# Substitutions in a minibinder against Methanohalobium peptidyl-tRNA hydrolase

The target is peptidyl-tRNA hydrolase from Methanohalobium.

Target sequence: MFEKLKNFHNKFVPSTCNHQCRQVIVYCTQSYLSHEDYVDKIDHVAKASINKANEMDYDIWCCYCYQDTVLLMCNDFSEMDELYEKAVYGVGVPASFICNKNNNMIMMAIGPAKAQIIDNLVKNFDYF

Starting binder sequence: MKKRVRLRATVKLPNGLEIKATITANVETPEELEFVIYLLAALARDRVRHVAERLKNFSLSDTDGTPPEIEIEIEIEEEE

Backbone model:
């Protein structure tokens, strides 16, 4: 039943393949969302970013990286906008976001993609 | 002082497959830890459905009605 995932893993694991993949989810503290709102929204934004991921990075993320997800925080909406622009138009990694009713980005998911690229992109952001 | 935690959810399907999801966050209070646990549970549940969609022959409705089990492990990592 799950032979497709196992077969992909076997095909992809040459003895020298060592790159990790990671997804990050960024919360903007200016949003003031309740915990319940976060739980409802995180699934949506994470799935939207996953659906944009290249298939190889997604399969590595699932099979090797235990779907590694890092929760980060961002202090204001302008930093959210800049991060999205750098992710998508700068380095070309998948990303998706959700806005509030005022069109501010309140939450964003980036990746899954190569962890080295993701980590460099978000190196100045604090963990949640 | 915040502590870096790594939480790992394992979703066990009735056919013996395990799907794992991991979230890393810094937490300072029990309330923050509870919040991160809720987020991990939500992500893990959705990820089972996403994996099933990639496996054309698999559907959660094809199980014998046994719900998936979710186990959460917490590992506290030293802050760097």
């Amino acid at each position: 039943m799950f032979e497709k995932l196992k077969n992909f893993h076997n095909k992809f694991v040459p003895s020298t393949c060592n790159h990790q993949c990671r997804q990050v989810i960024v919360y903007c503290t200016q949003s003031y969302l309740s915990h319940e709102d976060y739980v409802d929204k995180i699934d949506h934004v994470a799935k939207a970013s996953i659906n944009k991921a290249n298939e190889m990075d997604y399969d590595i993320w699932c099979c090797y990286c235990y779907q590694d997800t890092v929760l980060l925080m961002c202090n204001d909406f302008s930093e959210m906008d800049e991060l999205y622009e750098k992710a998508v138009y700068g380095v070309g990694v998948p990303a998706s976001f959700i806005c509030n009713k005022n069109n501010n980005m309140i939450m964003m998911a980036i990746g899954p993609a190569k962890a080295q690229i993701i980590d460099n992109l978000v190196k100045n952001f604090d963990y949640f | 002082m915040k502590k870096r935690v790594r939480l790992r959810a394992t979703v066990k399907l009735p056919n013996g497959l395990e799907i794992k999801a991991t979230i890393t966050a810094n937490v300072e209070t029990p309330e923050e830890l509870e919040f991160v646990i809720y987020l991990l549970a939500a992500l893990a549940r959705d990820r089972v459905r996403h994996v099933a969609e990639r496996l054309k022959n698999f559907s959660l409705s094809d199980t014998d009605g046994t719900p998936p089990e979710i186990e959460i492990e917490i590992e506290i990592e030293e802050e760097e």

All structures and effects described here are computed predictions, and none has been checked by experiment.

## The binder's second strand, helix and adjoining loop

Step 1 changes Thr24 to His and Asn26 to Ser in the binder's second strand. The starting design has no reliable placement on the target, so neither residue has assignable contacts. Predicted binding is on a par with the start, which remains the working design. The variant also lacks a clear placement.

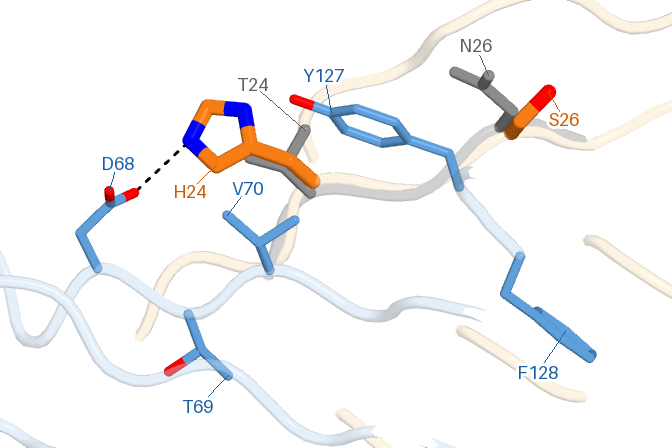
Thr24 to His and Asn26 to Ser, with old side chains in gray, new ones in orange, and target Thr69, Val70, Tyr127 and Phe128 in blue. In every panel, a dashed line is a polar contact in that particular model; the text follows the consensus of the predictions, so the two can differ.

Step 2 changes Leu55 to Met in the loop after the binder's helix. The substitution is expected to leave binding as it is and is not kept. The binder's position remains uncertain.

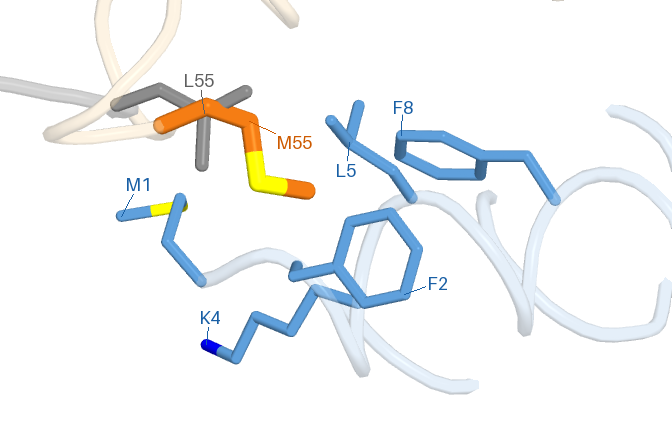
Leu55 to Met, with target Phe2, Leu5 and Phe8.

Step 3 changes Phe35 to Leu and Tyr38 to Val in the binder's helix. The complex is likely looser than with the working design, and the pair is dropped. Lost aromatic surface may matter, but there is no dependable pose to support this.

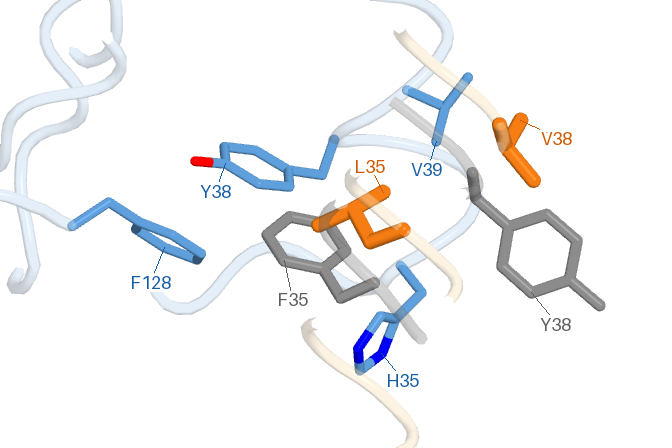
Phe35 to Leu and Tyr38 to Val, with target His35, Tyr38, Val39 and Phe128.

Step 4 changes Lys20 to Arg, Ala25 to Ile and Asn26 to Leu in the second strand, and Glu53 to Val in the helix. By the model's reckoning, this is a weaker binder, so the working design stands. No reliable contacts are available to explain the loss.

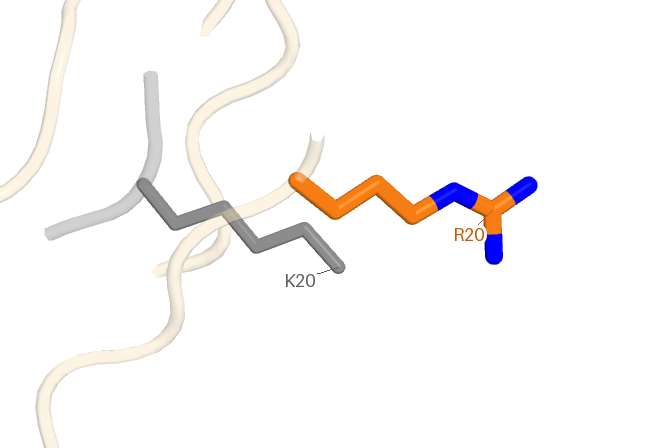
Lys20 to Arg, with the old binder laid onto the new pose and no target residue near enough to draw.

Step 5 changes Ile23 to Leu in the second strand and Ala42 to Lys in the helix. The computed result is a gain in binding, and the variant becomes the working design.

The binder now takes a defined position, with its Leu23 against target Thr69 and its Lys42 against target Val39 and Asp43. Lysine plausibly suits this spot by offering a hydrocarbon stem to the valine and a positive charge near the aspartate. Neither substitution is tried alone, so the credit cannot be divided.

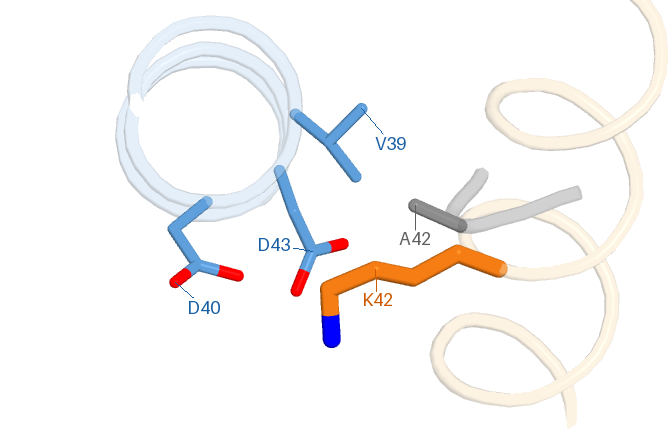
Ala42 to Lys, with target Val39, Asp40 and Asp43.

## The strands and the start of the helix

Step 6 changes Lys20 to His, where the lysine lies against target Tyr66. Binding is expected to stay about the same, and the working design keeps lysine. Histidine meets the same tyrosine, suggesting that either side chain can supply this packing.

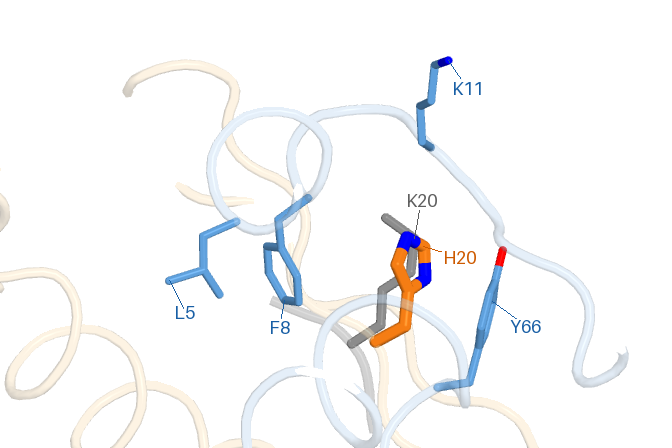
Lys20 to His, with target Leu5, Phe8, Lys11 and Tyr66.

Step 7 changes Ala21 to Leu, at a second-strand position touching target Gln67. The complex is likely no tighter or looser, and the substitution is set aside. Leucine keeps that contact, and the strand gains packing with target Val70 and Leu71. Binder Lys2, Ala25 and Phe35 lose contacts with target Phe128, so the changes may cancel.

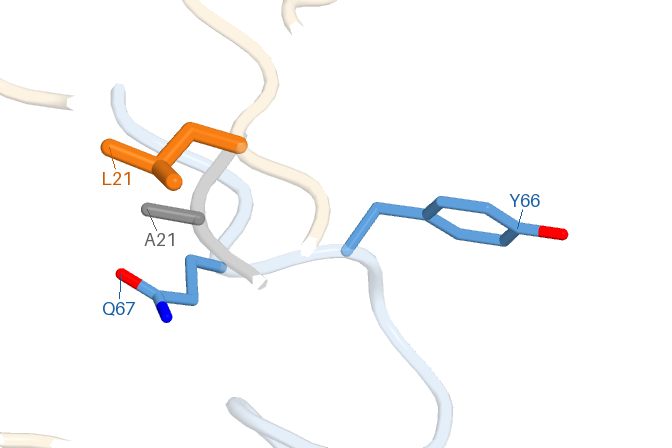
Ala21 to Leu, with target Tyr66 and Gln67.

Step 8 changes Arg4 to Glu in the first strand, where the arginine rests on target Tyr127. The model rates the variant a weaker binder, and arginine stays. Glutamate only grazes the tyrosine. Binder Thr22 also loses its hydrogen bond to the backbone of target Tyr66, and binder Ala25 parts from target Phe128. Arginine's length and flat, cationic end probably suit the aromatic ring better than a shorter acid does.

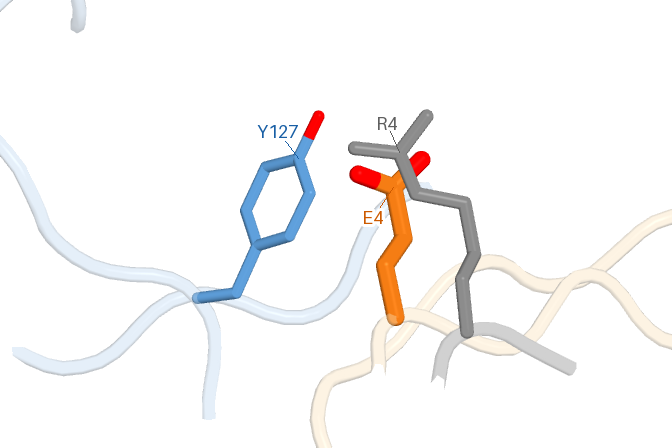
Arg4 to Glu beside target Tyr127, with the old binder laid onto the new pose.

Step 9 changes Val36 to Lys in the helix, where the valine just reaches target Phe128. The result is a large predicted gain in binding, and Lys36 enters the working design.

The lysine packs against target Leu71 and Phe128 and donates a hydrogen bond to the Phe128 backbone. Its reach and polar tip are the likely reasons for the gain, and because Phe128 ends the chain shown, a terminal carboxylate may also attract it.

The pose shifts as well. The backbone of binder Asn26 now pairs with that of target Phe128, the backbone of binder Lys20 bonds to target Gln67, and binder Ala25 moves from target Phe128 to Leu71. Hydrogen bonds from binder Lys2 and Thr22 to the target backbone are lost.

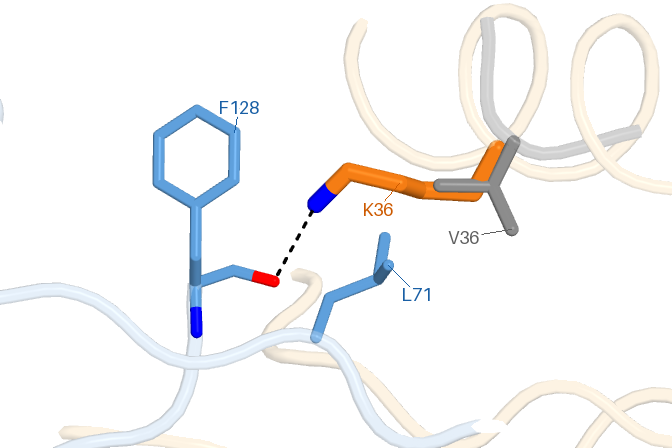
Val36 to Lys beside target Leu71 and Phe128, with the old binder laid onto the new pose.

## The nonpolar face and its surroundings

Step 10 changes Leu23 to Phe and Phe58 to Asp. Binder Leu23 sits against target Thr69 and Leu71, while Phe58, in the binder's loop, has no lasting target contact. The pair is expected to weaken binding and is dropped.

Phe23 keeps target Thr69 but loses Leu71, and Asp58 finds no partner, although the helix gains contacts with target Asp43, Ile50 and Gln67. The ring may fit poorly at position 23, or aspartate may unsettle the binder's own loop.

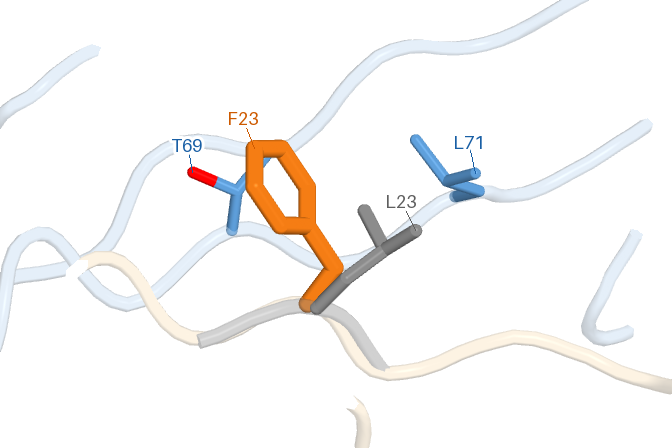
Leu23 to Phe, with target Thr69 and Leu71.

Step 11 changes Leu43 to Ala in the helix and Phe58 to Tyr in the loop. Only the leucine has a steady partner, target Ile42. The complex is likely far looser, and neither substitution is kept.

Ala43 falls out of contact, Tyr58 brushes target Phe2, and the pose shifts. Binder Asn26 loses its packing with target Phe128, as does binder Phe35 with target Val39. A gap left by removing leucine's nonpolar bulk is a plausible cause, though this step does not isolate it.

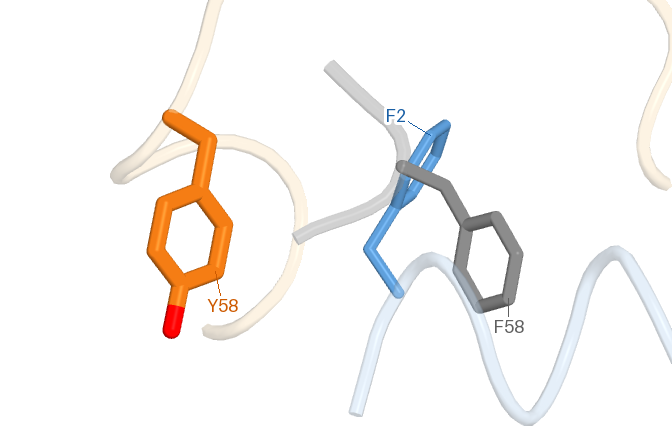
Phe58 to Tyr beside target Phe2, with the old binder laid onto the new pose.

Step 12 changes Arg4 to Glu, Leu23 to Tyr, Lys36 to Gln and Leu39 to Glu. In that order, the old residues contact target Tyr127; Thr69 and Leu71; Leu71 and Phe128; and Val39 and Ile42. By the model's reckoning, the variant is a far weaker binder, and it is discarded.

It no longer has a reliable placement. Putting an acid against nonpolar target residues is probably costly, but any of the substitutions could contribute.

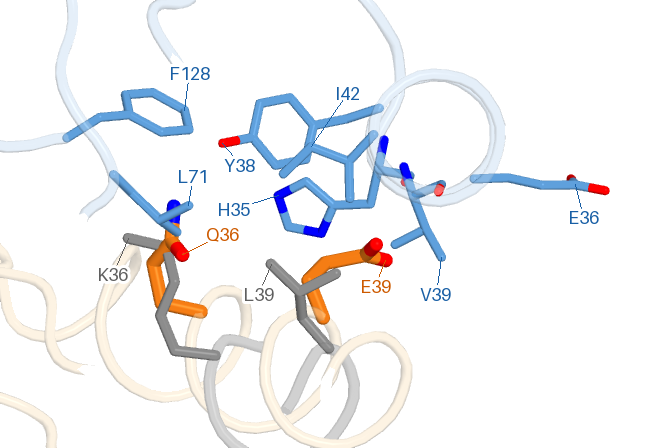
Leu39 to Glu and Lys36 to Gln near target Val39, Ile42, Leu71 and Phe128, with the variant laid onto the earlier design's pose.

Step 13 changes Ala21 to Phe and Phe35 to Tyr. Binder Ala21 touches target Gln67, and binder Phe35 lies against target His35, Tyr38 and Val39. Computed binding is level with the working design, which is retained.

Both new residues keep these partners, and binder Tyr35 adds a hydrogen bond to the backbone of target His35. In the shifted pose, binder Val51 meets target Cys62. These additions may be offset, since binder Lys20 loses its bond to target Gln67 and binder Lys36 its packing with target Phe128.

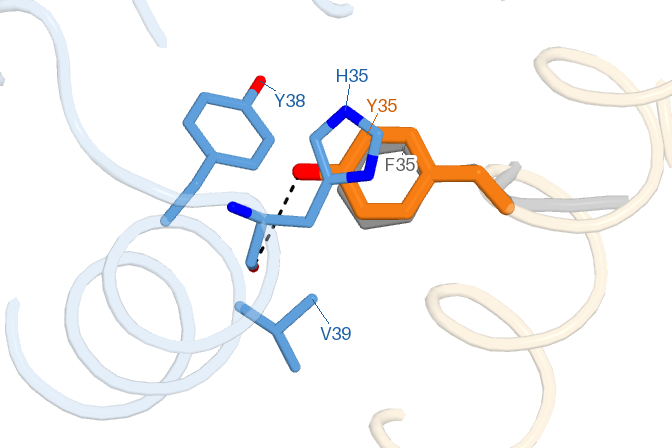
Phe35 to Tyr, with target His35, Tyr38 and Val39.

Step 14 changes Phe35 to Thr, facing the same patch, and Ser59 to Asp, at a loop position without steady contact. The pair is expected to make little difference to binding and is not adopted.

Threonine hydrogen-bonds to target His35 and packs against target His35 and Tyr38, while Asp59 stays unengaged. Binder Lys42 gains contact with target Asp43, and binder Arg8 leaves target Tyr66. An aromatic ring appears dispensable at binder position 35.

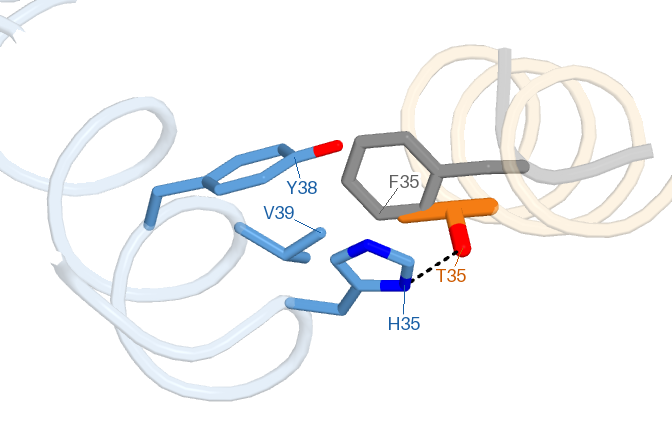
Phe35 to Thr, with target His35, Tyr38 and Val39.

## The loop, helix and strand edge

Step 15 changes Asn57 to Met and Phe58 to Tyr, both at loop positions without lasting target contact. The complex is likely about as tight as before, and the working design is unchanged. Neither new residue engages the target. This tolerance of Tyr58 points to Ala43 as the likelier cause of the loss in step 11.

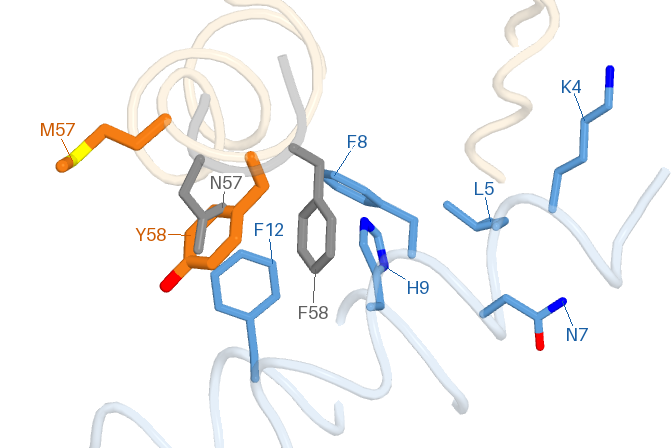
Asn57 to Met and Phe58 to Tyr, with target Leu5, Phe8, His9 and Phe12.

Step 16 changes Leu55 to Met on the current working design, where the leucine has no steady target partner. The model rates the variant about as good a binder, and it is not kept. The pose shifts, but methionine only skims target Cys63, probably too lightly to matter.

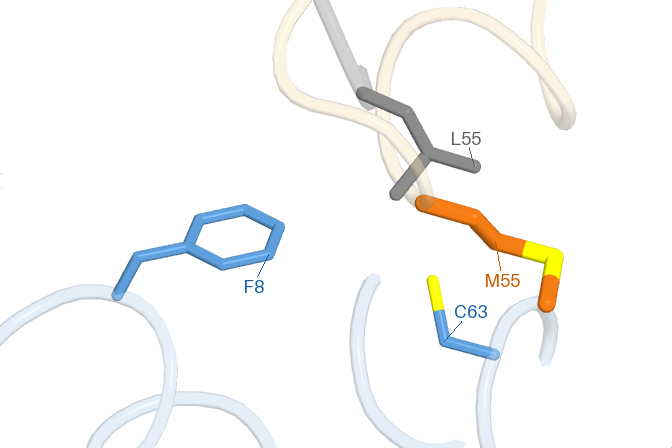
Leu55 to Met near target Phe8 and Cys63, with the old binder laid onto the new pose.

Step 17 changes Lys20 to Tyr, Lys36 to Phe, Leu43 to Val and Phe58 to Leu. Lys20 contacts target Tyr66 and Gln67, Lys36 target Leu71 and Phe128, and Leu43 target Ile42, while Phe58 has no steady partner. The result is a large predicted loss of binding, and the set is rejected.

Tyr20 retains only target Tyr66, and Val43 falls out of contact. Phe36 retains target Leu71 but has no donor to replace lysine's hydrogen bond, and binder Asn26 stops packing against target Phe128. New contacts arise with target Tyr66 and Gln67, but binder Arg49 also nears the like-charged target Lys47. Steps 9 and 11 suggest that positions 36 and 43 contribute to the loss.

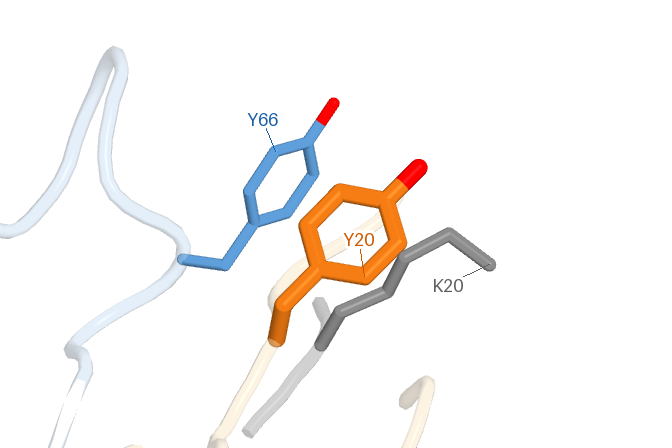
Lys20 to Tyr, with target Tyr66.

Step 18 changes Thr24 to Ala, Asn26 to Ser, Arg47 to Asn and Leu55 to Met. Thr24 pairs backbone to backbone with target Thr69 and Leu71 and touches target Val70 and Tyr127. Asn26 pairs likewise with target Phe128 and packs against it and Tyr127. Arg47 hydrogen-bonds to target Gln23 and Thr69 and rests on target Trp61, while Leu55 is unengaged. Together the substitutions are expected to improve binding, and all are carried forward.

Ala24 and Ser26 preserve their predecessors' contacts, as fits a pairing made through the backbone. The pose shifts, and Asn47 packs against and hydrogen-bonds with target Cys62 and Gln67, while Met55 reaches target Leu5. Binder Arg6 gains a salt bridge with target Asp68, and binder Leu39 and Leu43 meet target Leu71 and Thr69, respectively. Binder Lys20 loses its bond to target Gln67.

Smaller side chains may let the binder settle more closely. No single substitution can take the credit, and Met55 alone makes no predicted difference in step 16.

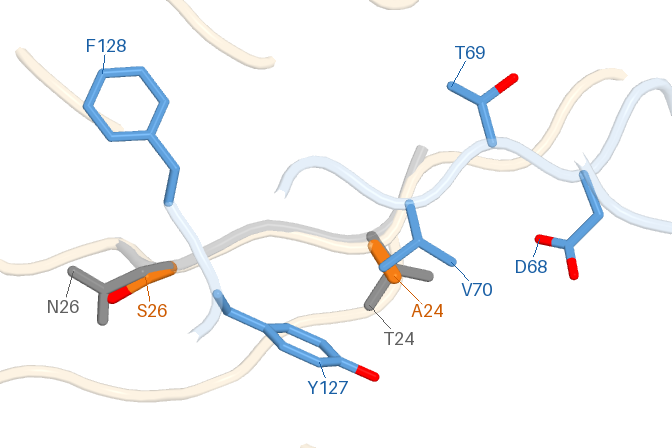
Thr24 to Ala and Asn26 to Ser, with target Thr69, Val70, Tyr127 and Phe128.

## The whole interface

The best design overall comes from step 18 and is predicted to bind far better than the start. It carries Ile23 to Leu, Thr24 to Ala, Asn26 to Ser, Val36 to Lys, Ala42 to Lys, Arg47 to Asn and Leu55 to Met.

Final binder sequence: MKKRVRLRATVKLPNGLEIKATLAASVETPEELEFKIYLLAKLARDNVRHVAERMKNFSLSDTDGTPPEIEIEIEIEEEE

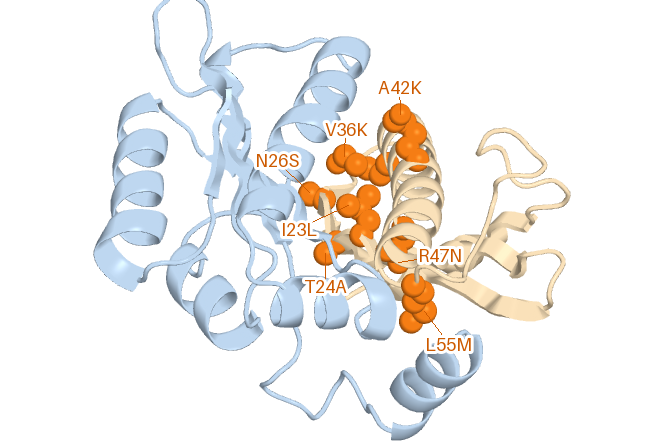
The final complex, with the target in pale blue, the binder in pale orange and side chains that differ from the start as orange spheres.

The predictions favor a binder whose second strand pairs with the target backbone through positions 22, 24 and 26, where small side chains suffice at the latter two. Leucines at binder positions 23, 39 and 43 cover target Thr69 and Leu71. The clearest individual preferences are for long, basic residues near the target's C terminus: Lys36 bonding to the backbone of target Phe128, and Arg4 lying on target Tyr127.

Binder Lys42 near target Val39 and binder Asn47 near target Cys62 and Gln67 are supported only in combination with other substitutions. Salt bridges from binder Arg6 to target Asp68, and from binder Arg54 to target Glu55 and Asp59, appear in the final model but are never varied. Binder positions 20, 21 and 35 and the loop after the helix tolerate some variety.

The predictions argue against glutamate at binder position 4. On the less direct evidence of combined substitutions, they also disfavor an aromatic ring at 23, glutamine or phenylalanine at 36, an acid at 39 and a side chain shorter than leucine at 43.